# Nanobody variants against a Photobacterium globin

The target was a globin from Photobacterium, possibly one domain of a larger protein. Its site was mostly helical, with a few loop residues, and mixed hydrophobic side chains with polar and charged ones.

Target sequence: MDVIQIFNDSYDRCNRNDEFLDIFYTKFFEKGERFKRMFDGVDMTKQMTMMKASLLIIMLASTSASARTSVRVYALRHGKDGLGIHEEDLNIWFSCLLEAVASCDPYFNPHVEEAWRRCFEDGLQIMREECG

Starting nanobody: QVQLVESGGGMVQPGGSLRLSCAASGFTFEDYLMSWVRRAPGKGPEWVSVIVPDGGLTSYADSVEGRFTISRDNAKNTLYLQMNSLKPEDTALYYCARLDPGPFLGFDYWGQGTQVTVSS

Predicted structure:
């Protein structure tokens, strides 16, 4: 069973859990007022849909040149100079994501955690490069 | 500036078919994830379908899976939605959307929409 298949199964289990993204945003907003303020006035139902799209495209950056381009364009447009995103913010974001996965995936274990890390590695690295 | 112009809507009987088109300009179309979104009368938006930049992966709402097909022609900067086996509940204003998803805020840019009406 390769890394991508382990990730896909875990992702499917998490997405079937109605609380997955609620748990993520709860943990994320607890990390800092600046993260909470970033979402002031934002329709969170829409942003949860966008978050699902974000997880998909960041993961696909590990296997798809066009997905890597999409991540880079976002980072250039909305990263450091747009939303004020720094490398530590990305680390906090991913840590909160893994905590939500751990809470929501009944089969969570070190192999599942490694699969998420490996699948997101390339996409997050692109984000770091453009965030500075 | 981002411009998205939808076309191909109209009236159709239940069981019929329509093909929607979206002409994109003002950005490098092939670099972006694209979507169709619909808004039925008195309801909030429903994300109908999503297609990755190279067209290699697609996703559909459960309500349309097996009946609708999203596609793109990156050479023509055009997004398509083929809608088959249409039902009255598919009646909605259909928008083409460019998605800028990302780890914090995602952004989306919509066209003006094209009306699809399915009635006997």
């Amino acid at each position: 069973m390769d890394v991508i298949q382990i990730f896909n199964d875990s992702y499917d289990r998490c997405n079937r859990n109605d609380e997955f993204l609620d748990i993520f945003y709860t943990k994320f907003f607890e990390k800092g007022e600046r993260f909470k303020r970033m979402f002031d006035g934002v329709d969170m139902t829409k942003q949860m849909t966008m978050m699902k799209a974000s997880l998909l495209i960041i993961m696909l950056a590990s296997t798809s040149a066009s997905a890597r381009t999409s991540v880079r364009v976002y980072a250039l447009r909305h990263g450091k100079d747009g939303l004020g995103i720094h490398e530590e913010d990305l680390n906090i974001w991913f840590s909160c994501l893994l905590e939500a996965v751990a809470s929501c995936d009944p089969y969570f274990n070190p192999h599942v955690e490694e699969a998420w890390r490996r699948c997101f590695e390339d996409g997050l690295q692109i984000m770091r490069e453009e965030c500075g | 500036q981002v411009q998205l112009v939808e076309s191909g809507g109209g009236m159709v009987q239940p069981g019929g078919s329509l093909r929607l088109s979206c002409a994109a300009s003002g950005f490098t179309f092939e670099d972006y994830l694209m979507s169709w979104v619909r808004r039925a009368p008195g309801k909030g938006p429903e994300w109908v379908s999503v297609i990755v930049p190279d067209g290699g992966l697609t996703s559909y709402a459960d309500s349309v899976e097996g009946r609708f097909t999203i596609s793109r022609d990156n050479a023509k900067n055009t997004l398509y939605l083929q809608m088959n086996s249409l039902k009255p509940e598919d009646t909605a204003l259909y928008y083409c959307a460019r998605l800028d998803p990302g780890p914090f805020l995602g952004f989306d840019y919509w066209g003006q929409g094209t009306q699809v009406t399915v009635s006997s």

Every structure and binding effect described here was computed, not measured. Numbering runs sequentially along each chain and follows no antibody scheme. Each mutant was made from the incumbent, the best design so far, and compared with it. All swaps were in the binder.

## CDR3 and the neighboring loops

The first mutant, with serine in place of Phe104 and asparagine in place of Phe107, came out behind in the prediction. In CDR3, Phe104 had nestled among target residues including Phe28, Met38 and Trp93, while Phe107 had rested on the target's Tyr74, His78 and Leu83. The mutant could not be placed reliably. Lost aromatic packing was a plausible cause, though neither swap was isolated.

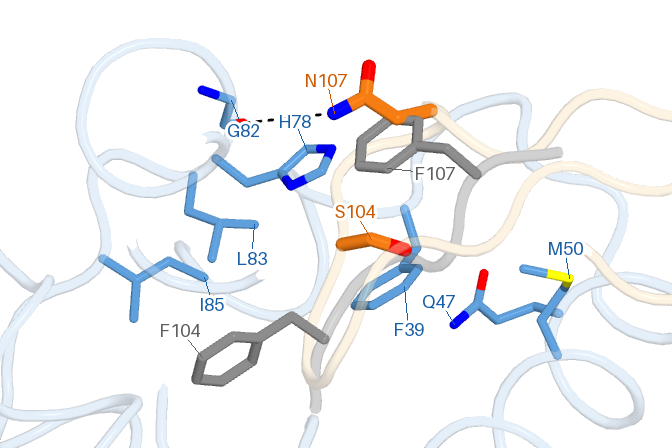
Serine in place of Phe104 and asparagine in place of Phe107 near target Phe39, His78 and Ile85, with old side chains gray, new ones orange and target residues blue. Dashes in these pictures mark polar contacts in a single prediction; the text goes by what most predictions agree on, which may be fewer bonds.

Tryptophan in place of Tyr32, together with glutamate in place of Leu57, was expected to enhance affinity greatly. In CDR1, position 32 moved from target Val73 to Arg77, whose charged group can stack on an indole ring. In CDR2, position 57 traded target Leu60 for Ser64, a polar partner suited to glutamate. The framework gained contacts with target Thr49 and Ala53, although binder Asp108 lost its salt bridge to target Lys46. Both swaps were carried forward.

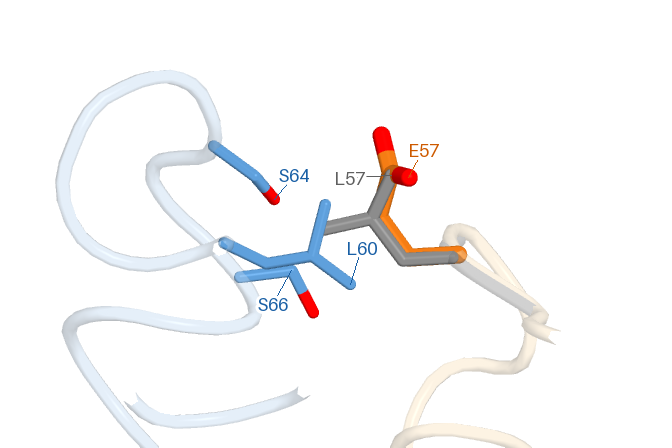
Glutamate in place of Leu57 near target Leu60, Ser64 and Ser66, with the old binder overlaid on the new pose.

Threonine in place of Asp100 was computed to be strongly unfavorable. This CDR3 aspartate had formed a salt bridge with target Arg77 and a hydrogen bond with target His78. Neutral threonine could not supply the charge pairing, which may explain why no dependable binding mode emerged.

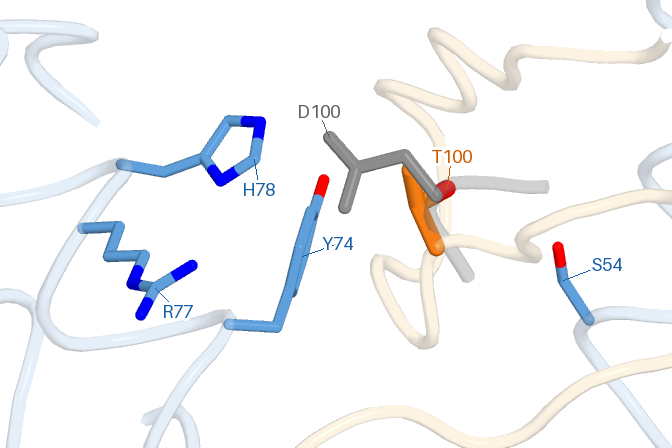
Threonine in place of Asp100, with target Tyr74, Arg77 and His78.

With isoleucine in place of Val50 and arginine in place of Leu105, the design fell far behind in the prediction. Ile50 in CDR2 kept target Ile57 but lost Ala53. Arg105 in CDR3 gained a hydrogen bond to the backbone of target Asp40 but lost target Leu83. Holding a charge against the target's nonpolar Phe39 and Val42 may have contributed.

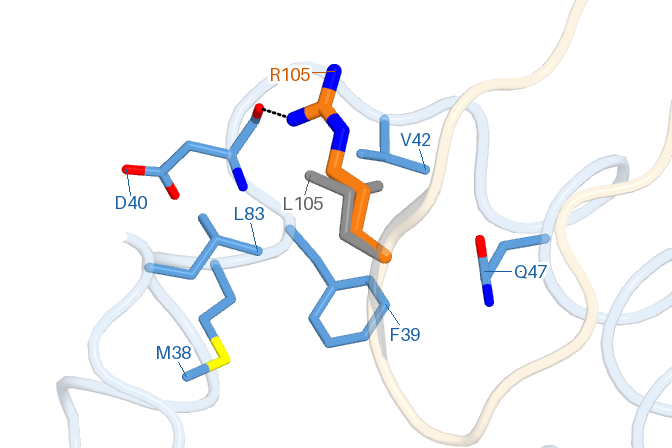
Arginine in place of Leu105, with target Phe39, Asp40, Val42 and Leu83.

## Around the CDR3 tip

Serine in place of Phe107 was computed to be favorable and joined the incumbent. By this stage the phenylalanine had no stable partner on the target, and serine only grazed target Lys46 and Gln47. These contacts explained little, though shedding an idle hydrophobic ring may have helped.

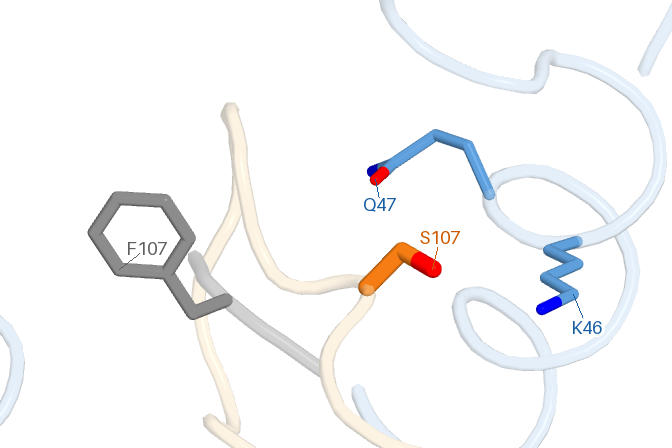
Serine in place of Phe107 near target Lys46 and Gln47, with the old binder overlaid on the new pose.

Lysine in place of Gly102 and alanine in place of Pro103 were expected to reduce affinity sharply. Gly102 had brushed target Met51, Ser54, Ile58 and Tyr74, and Pro103 had sat against target Tyr74, Trp93 and Met127. The mutant's position was uncertain. A long charged side chain might have crowded the site, and losing proline might have loosened the turn.

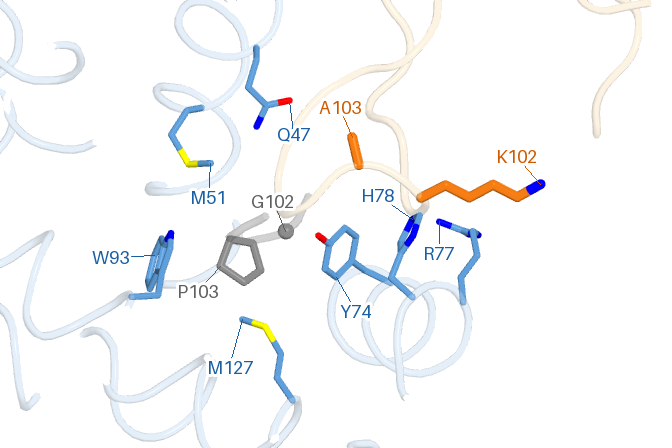
Lysine in place of Gly102 and alanine in place of Pro103, overlaid on the earlier pose near target Met51, Tyr74, Trp93 and Met127.

Leucine in place of Phe104, paired with tyrosine in place of Leu105, came out about level in the prediction and was not kept. Leu104 retained target Phe28, Met38 and Ile85 but no longer reached Asp89, Leu90 or Trp93. Tyr105 lay against target Phe39, His78 and Leu83, so its added packing may have offset that loss.

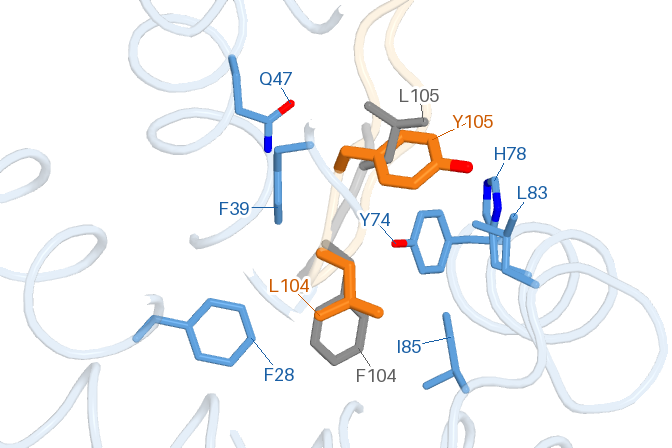
Leucine in place of Phe104 and tyrosine in place of Leu105, with target Phe28, Phe39, His78 and Ile85.

A mutant carrying tyrosine in place of Leu33 and valine in place of Leu105 was computed to be very unfavorable. Tyr33 in CDR1 kept target Ile57 and Ser70 and added a hydrogen bond to the backbone of target Val71. Position 105 exchanged its backbone hydrogen bond to target Tyr74 for contact with Met38 and Phe39. With gains and losses elsewhere too, the contacts offered no clear explanation.

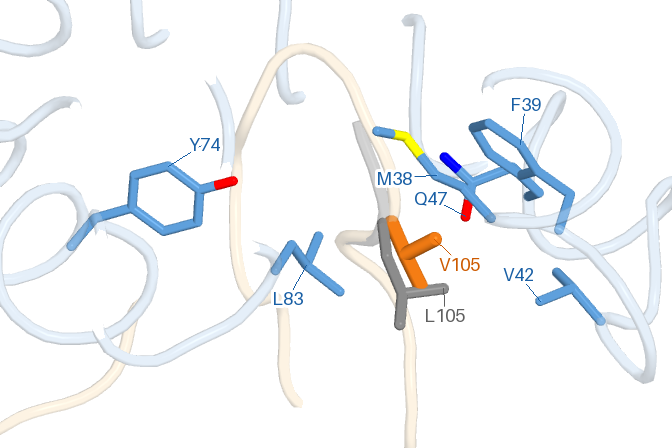
Valine in place of Leu105, with target Met38, Phe39 and Tyr74.

## CDR2 and CDR3 along the helices

Asparagine in place of both Asp54 and Ser107 came out ahead in the prediction, and the pair was carried forward. Asn54 in CDR2 preserved the backbone hydrogen bond to target Ser66 while removing a charge. Position 107 shifted its light contact from target Lys46 and Gln47 to Arg77 and His78. Binder Pro103 gained target Leu90 and binder Asp108 gained target Met50, while backbone hydrogen bonds to target Gln47 disappeared. CDR3 may have seated better, but neither swap could be credited alone.

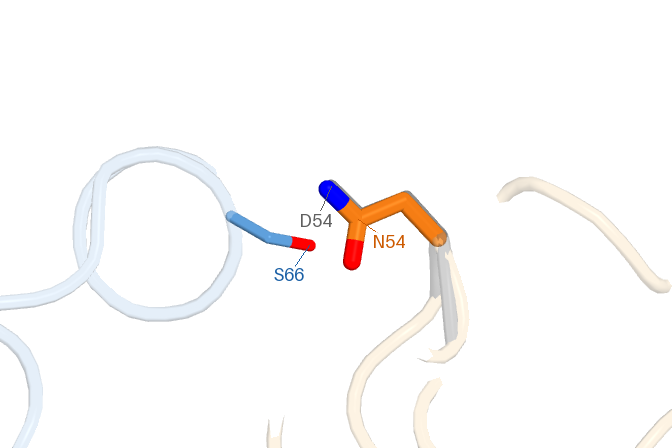
Asparagine in place of Asp54, beside target Ser66.

A large reduction in affinity was expected from asparagine in place of Phe104. The ring had filled a mostly hydrophobic pocket formed by target Phe28, Met38, Ile85, Asp89, Leu90 and Trp93. A small polar amide probably matched it poorly, and the mutant found no convincing placement.

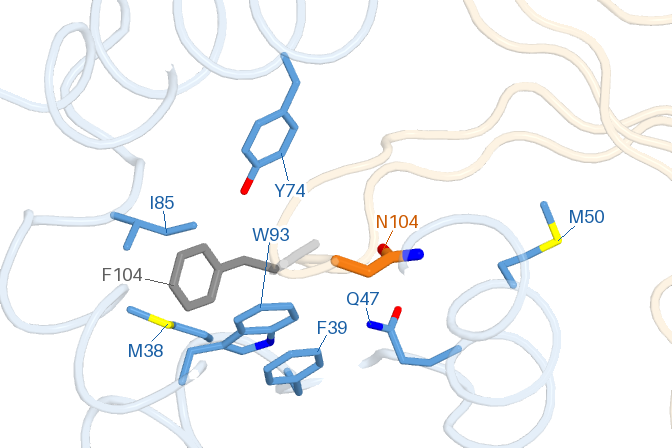
Asparagine in place of Phe104, with target Met38, Ile85 and Trp93.

Asparagine in place of Ser59 and aspartate in place of Leu99 left the design far behind in the prediction. Asn59 in CDR2 made firmer contact with target Leu56. In CDR3, Leu99 had covered target Met50 and Ala53, whereas aspartate reached only Met50. Burying a carboxylate on this nonpolar patch seemed the likelier liability.

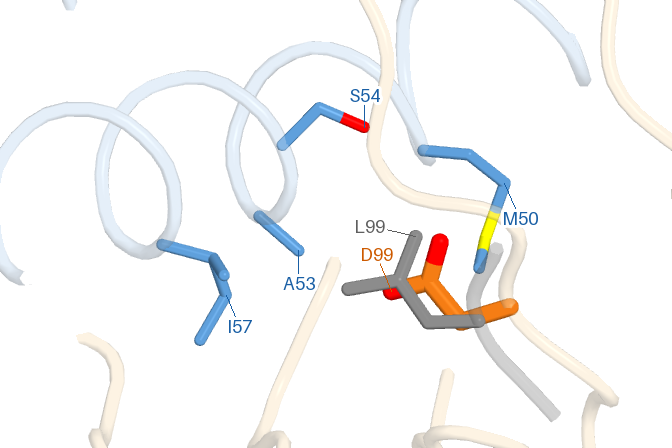
Aspartate in place of Leu99, with target Met50 and Ala53.

Methionine in place of Ala97, combined with tryptophan in place of Gly102, was computed to be highly unfavorable. Position 97 stayed on target Met50, while Trp102 reached new target residues including His78, Leu83 and Cys131. However, binder Pro101 lost target Ser70 and binder Pro103 lost target Tyr74, suggesting that the added bulk displaced the loop.

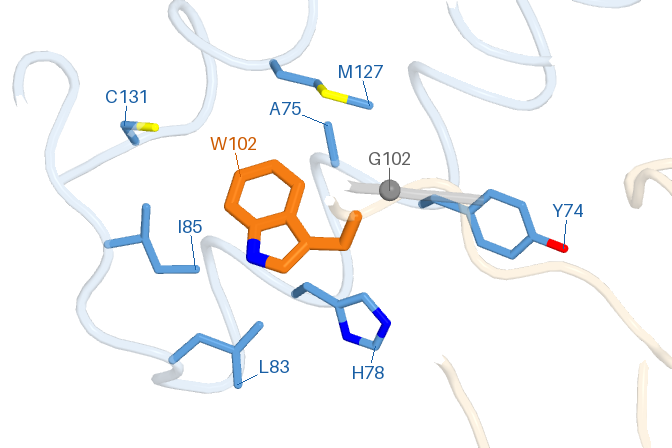
Tryptophan in place of Gly102, with target His78, Leu83, Met127 and Cys131.

## CDR1 and the flanking contacts

Tyrosine in place of Trp32 and arginine in place of Glu57 were expected to reduce affinity substantially. Tyr32 still met target Arg77. Position 57, its charge reversed, gave up a hydrogen bond to target Ser64 for one to target Asn8. The whole binder shifted and lost framework contacts with target Thr45 and Thr49, which may account for the cost.

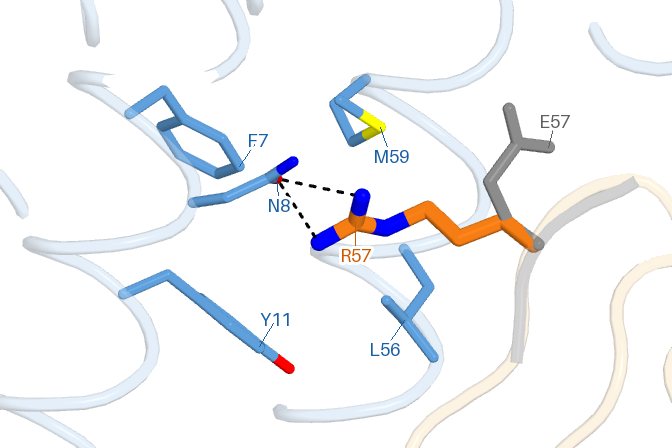
Arginine in place of Glu57 near target Asn8, Tyr11 and Leu56, with the old binder overlaid on the new pose.

The prediction put leucine in place of Trp32, with tyrosine in place of Leu105, far behind. Trp32 had leaned on target Arg77 and Leu105 on target Phe39 and Val42, but the mutant gave no trustworthy arrangement. Tyr105 had been tolerated earlier, albeit beside Leu104, so suspicion fell tentatively on the missing ring at position 32.

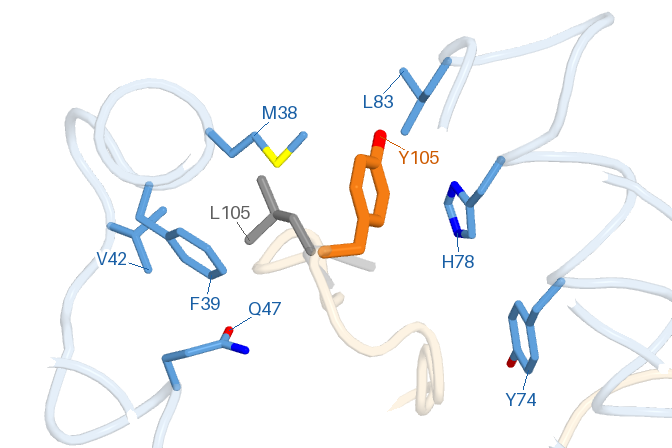
Tyrosine in place of Leu105, with target Phe39, Val42 and Tyr74.

Glutamate in place of Leu33 and lysine in place of Asp108 were computed to be strongly unfavorable. Glu33 lost target Ser70 and set a charge against the hydrophobic target Ile57. In CDR3, Lys108 left target Met50 without finding another lasting partner. Either change could have been costly.

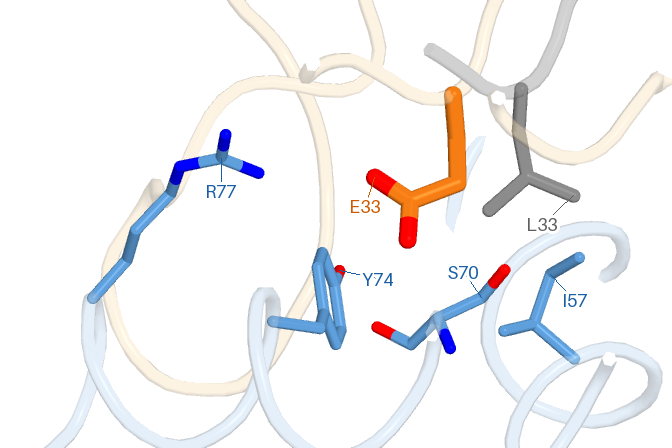
Glutamate in place of Leu33, with target Ile57 and Ser70.

## The hydrophobic pocket and its rim

Affinity was expected to drop steeply with glutamine in place of Leu105 and aspartate in place of Gly106. Gln105 kept target Phe39, lost Val42 and moved its backbone hydrogen bond from target Tyr74 to His78. Where glycine had made only glancing contact, Asp106 hydrogen-bonded to target Gln47. The new polar bonds apparently did not repay the lost packing, including that of binder Pro103 with target Leu90.

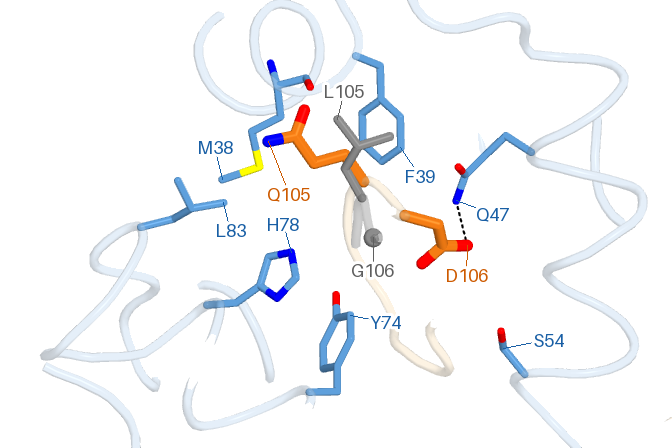
Glutamine in place of Leu105 and aspartate in place of Gly106, with target Phe39, Gln47 and His78.

Aspartate in place of Gly102 and methionine in place of Leu105 came out far behind in the prediction. No reliable complex emerged. Methionine preserved the hydrophobic character facing target Phe39 and Val42, so a charge near target Met51, Ile58 and Met127 was the more plausible problem.

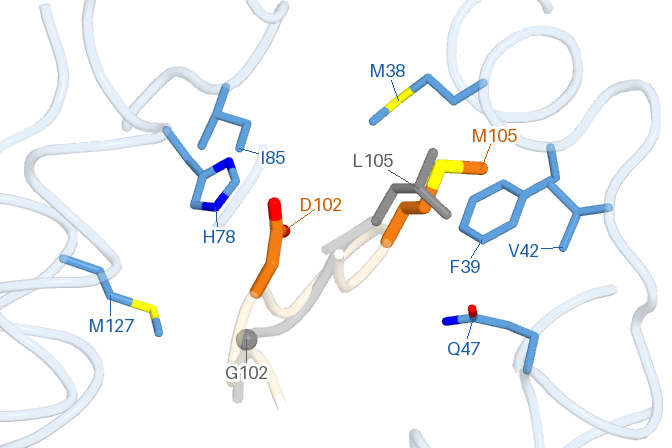
Aspartate in place of Gly102 and methionine in place of Leu105, with target Phe39, Val42, His78 and Met127.

Tryptophan in place of Phe104 was computed to be very unfavorable. It kept much of the pocket and the backbone hydrogen bond to target Tyr74, but gained target Leu83 while losing Trp93. The larger ring probably fitted the pocket's shape less well.

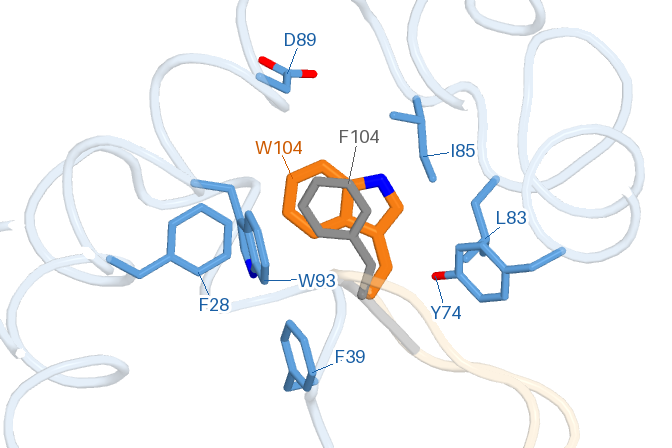
Tryptophan in place of Phe104, with target Phe28, Leu83, Ile85 and Trp93.

## The whole interface

The best design carried tryptophan in place of Tyr32, glutamate in place of Leu57, and asparagine in place of both Asp54 and Phe107. It came out far ahead of the start in the prediction, with a confidently modelled interface.

Final nanobody: QVQLVESGGGMVQPGGSLRLSCAASGFTFEDWLMSWVRRAPGKGPEWVSVIVPNGGETSYADSVEGRFTISRDNAKNTLYLQMNSLKPEDTALYYCARLDPGPFLGNDYWGQGTQVTVSS

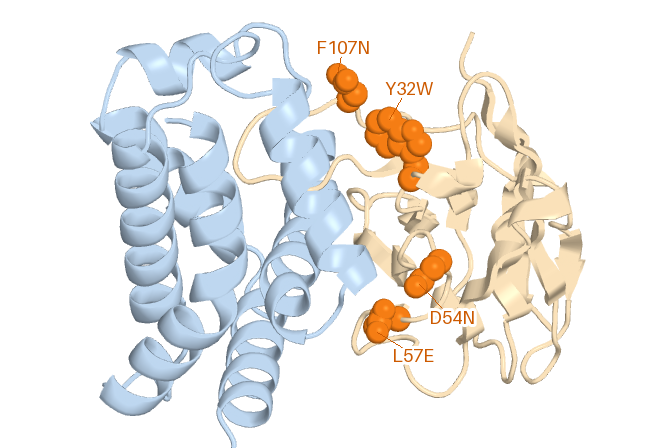
The final complex, with the target pale blue, the binder pale orange and side chains that differ from the start as orange spheres.

The predictions favored a CDR3 with a closely fitted hydrophobic tip: glycine at 102, proline at 103 against target Trp93 and Met127, phenylalanine at 104 in the pocket, and leucine at 105 on its rim. Leu104 with Tyr105 was a comparable alternative. Single swaps gave the clearest support for Phe104, for Asp100 facing target Arg77 and His78, and for a small polar residue over phenylalanine at 107.

Paired swaps pointed, less certainly, to tryptophan at 32 against target Arg77, glutamate at 57 beside target Ser64, asparagine at 54, and leucines at 33 and 99 on the target's nonpolar helical surface. The predictions argued against bulk or charge at 102, polar or oversized residues at 104, and charges on hydrophobic patches, even when a swap brought new contacts.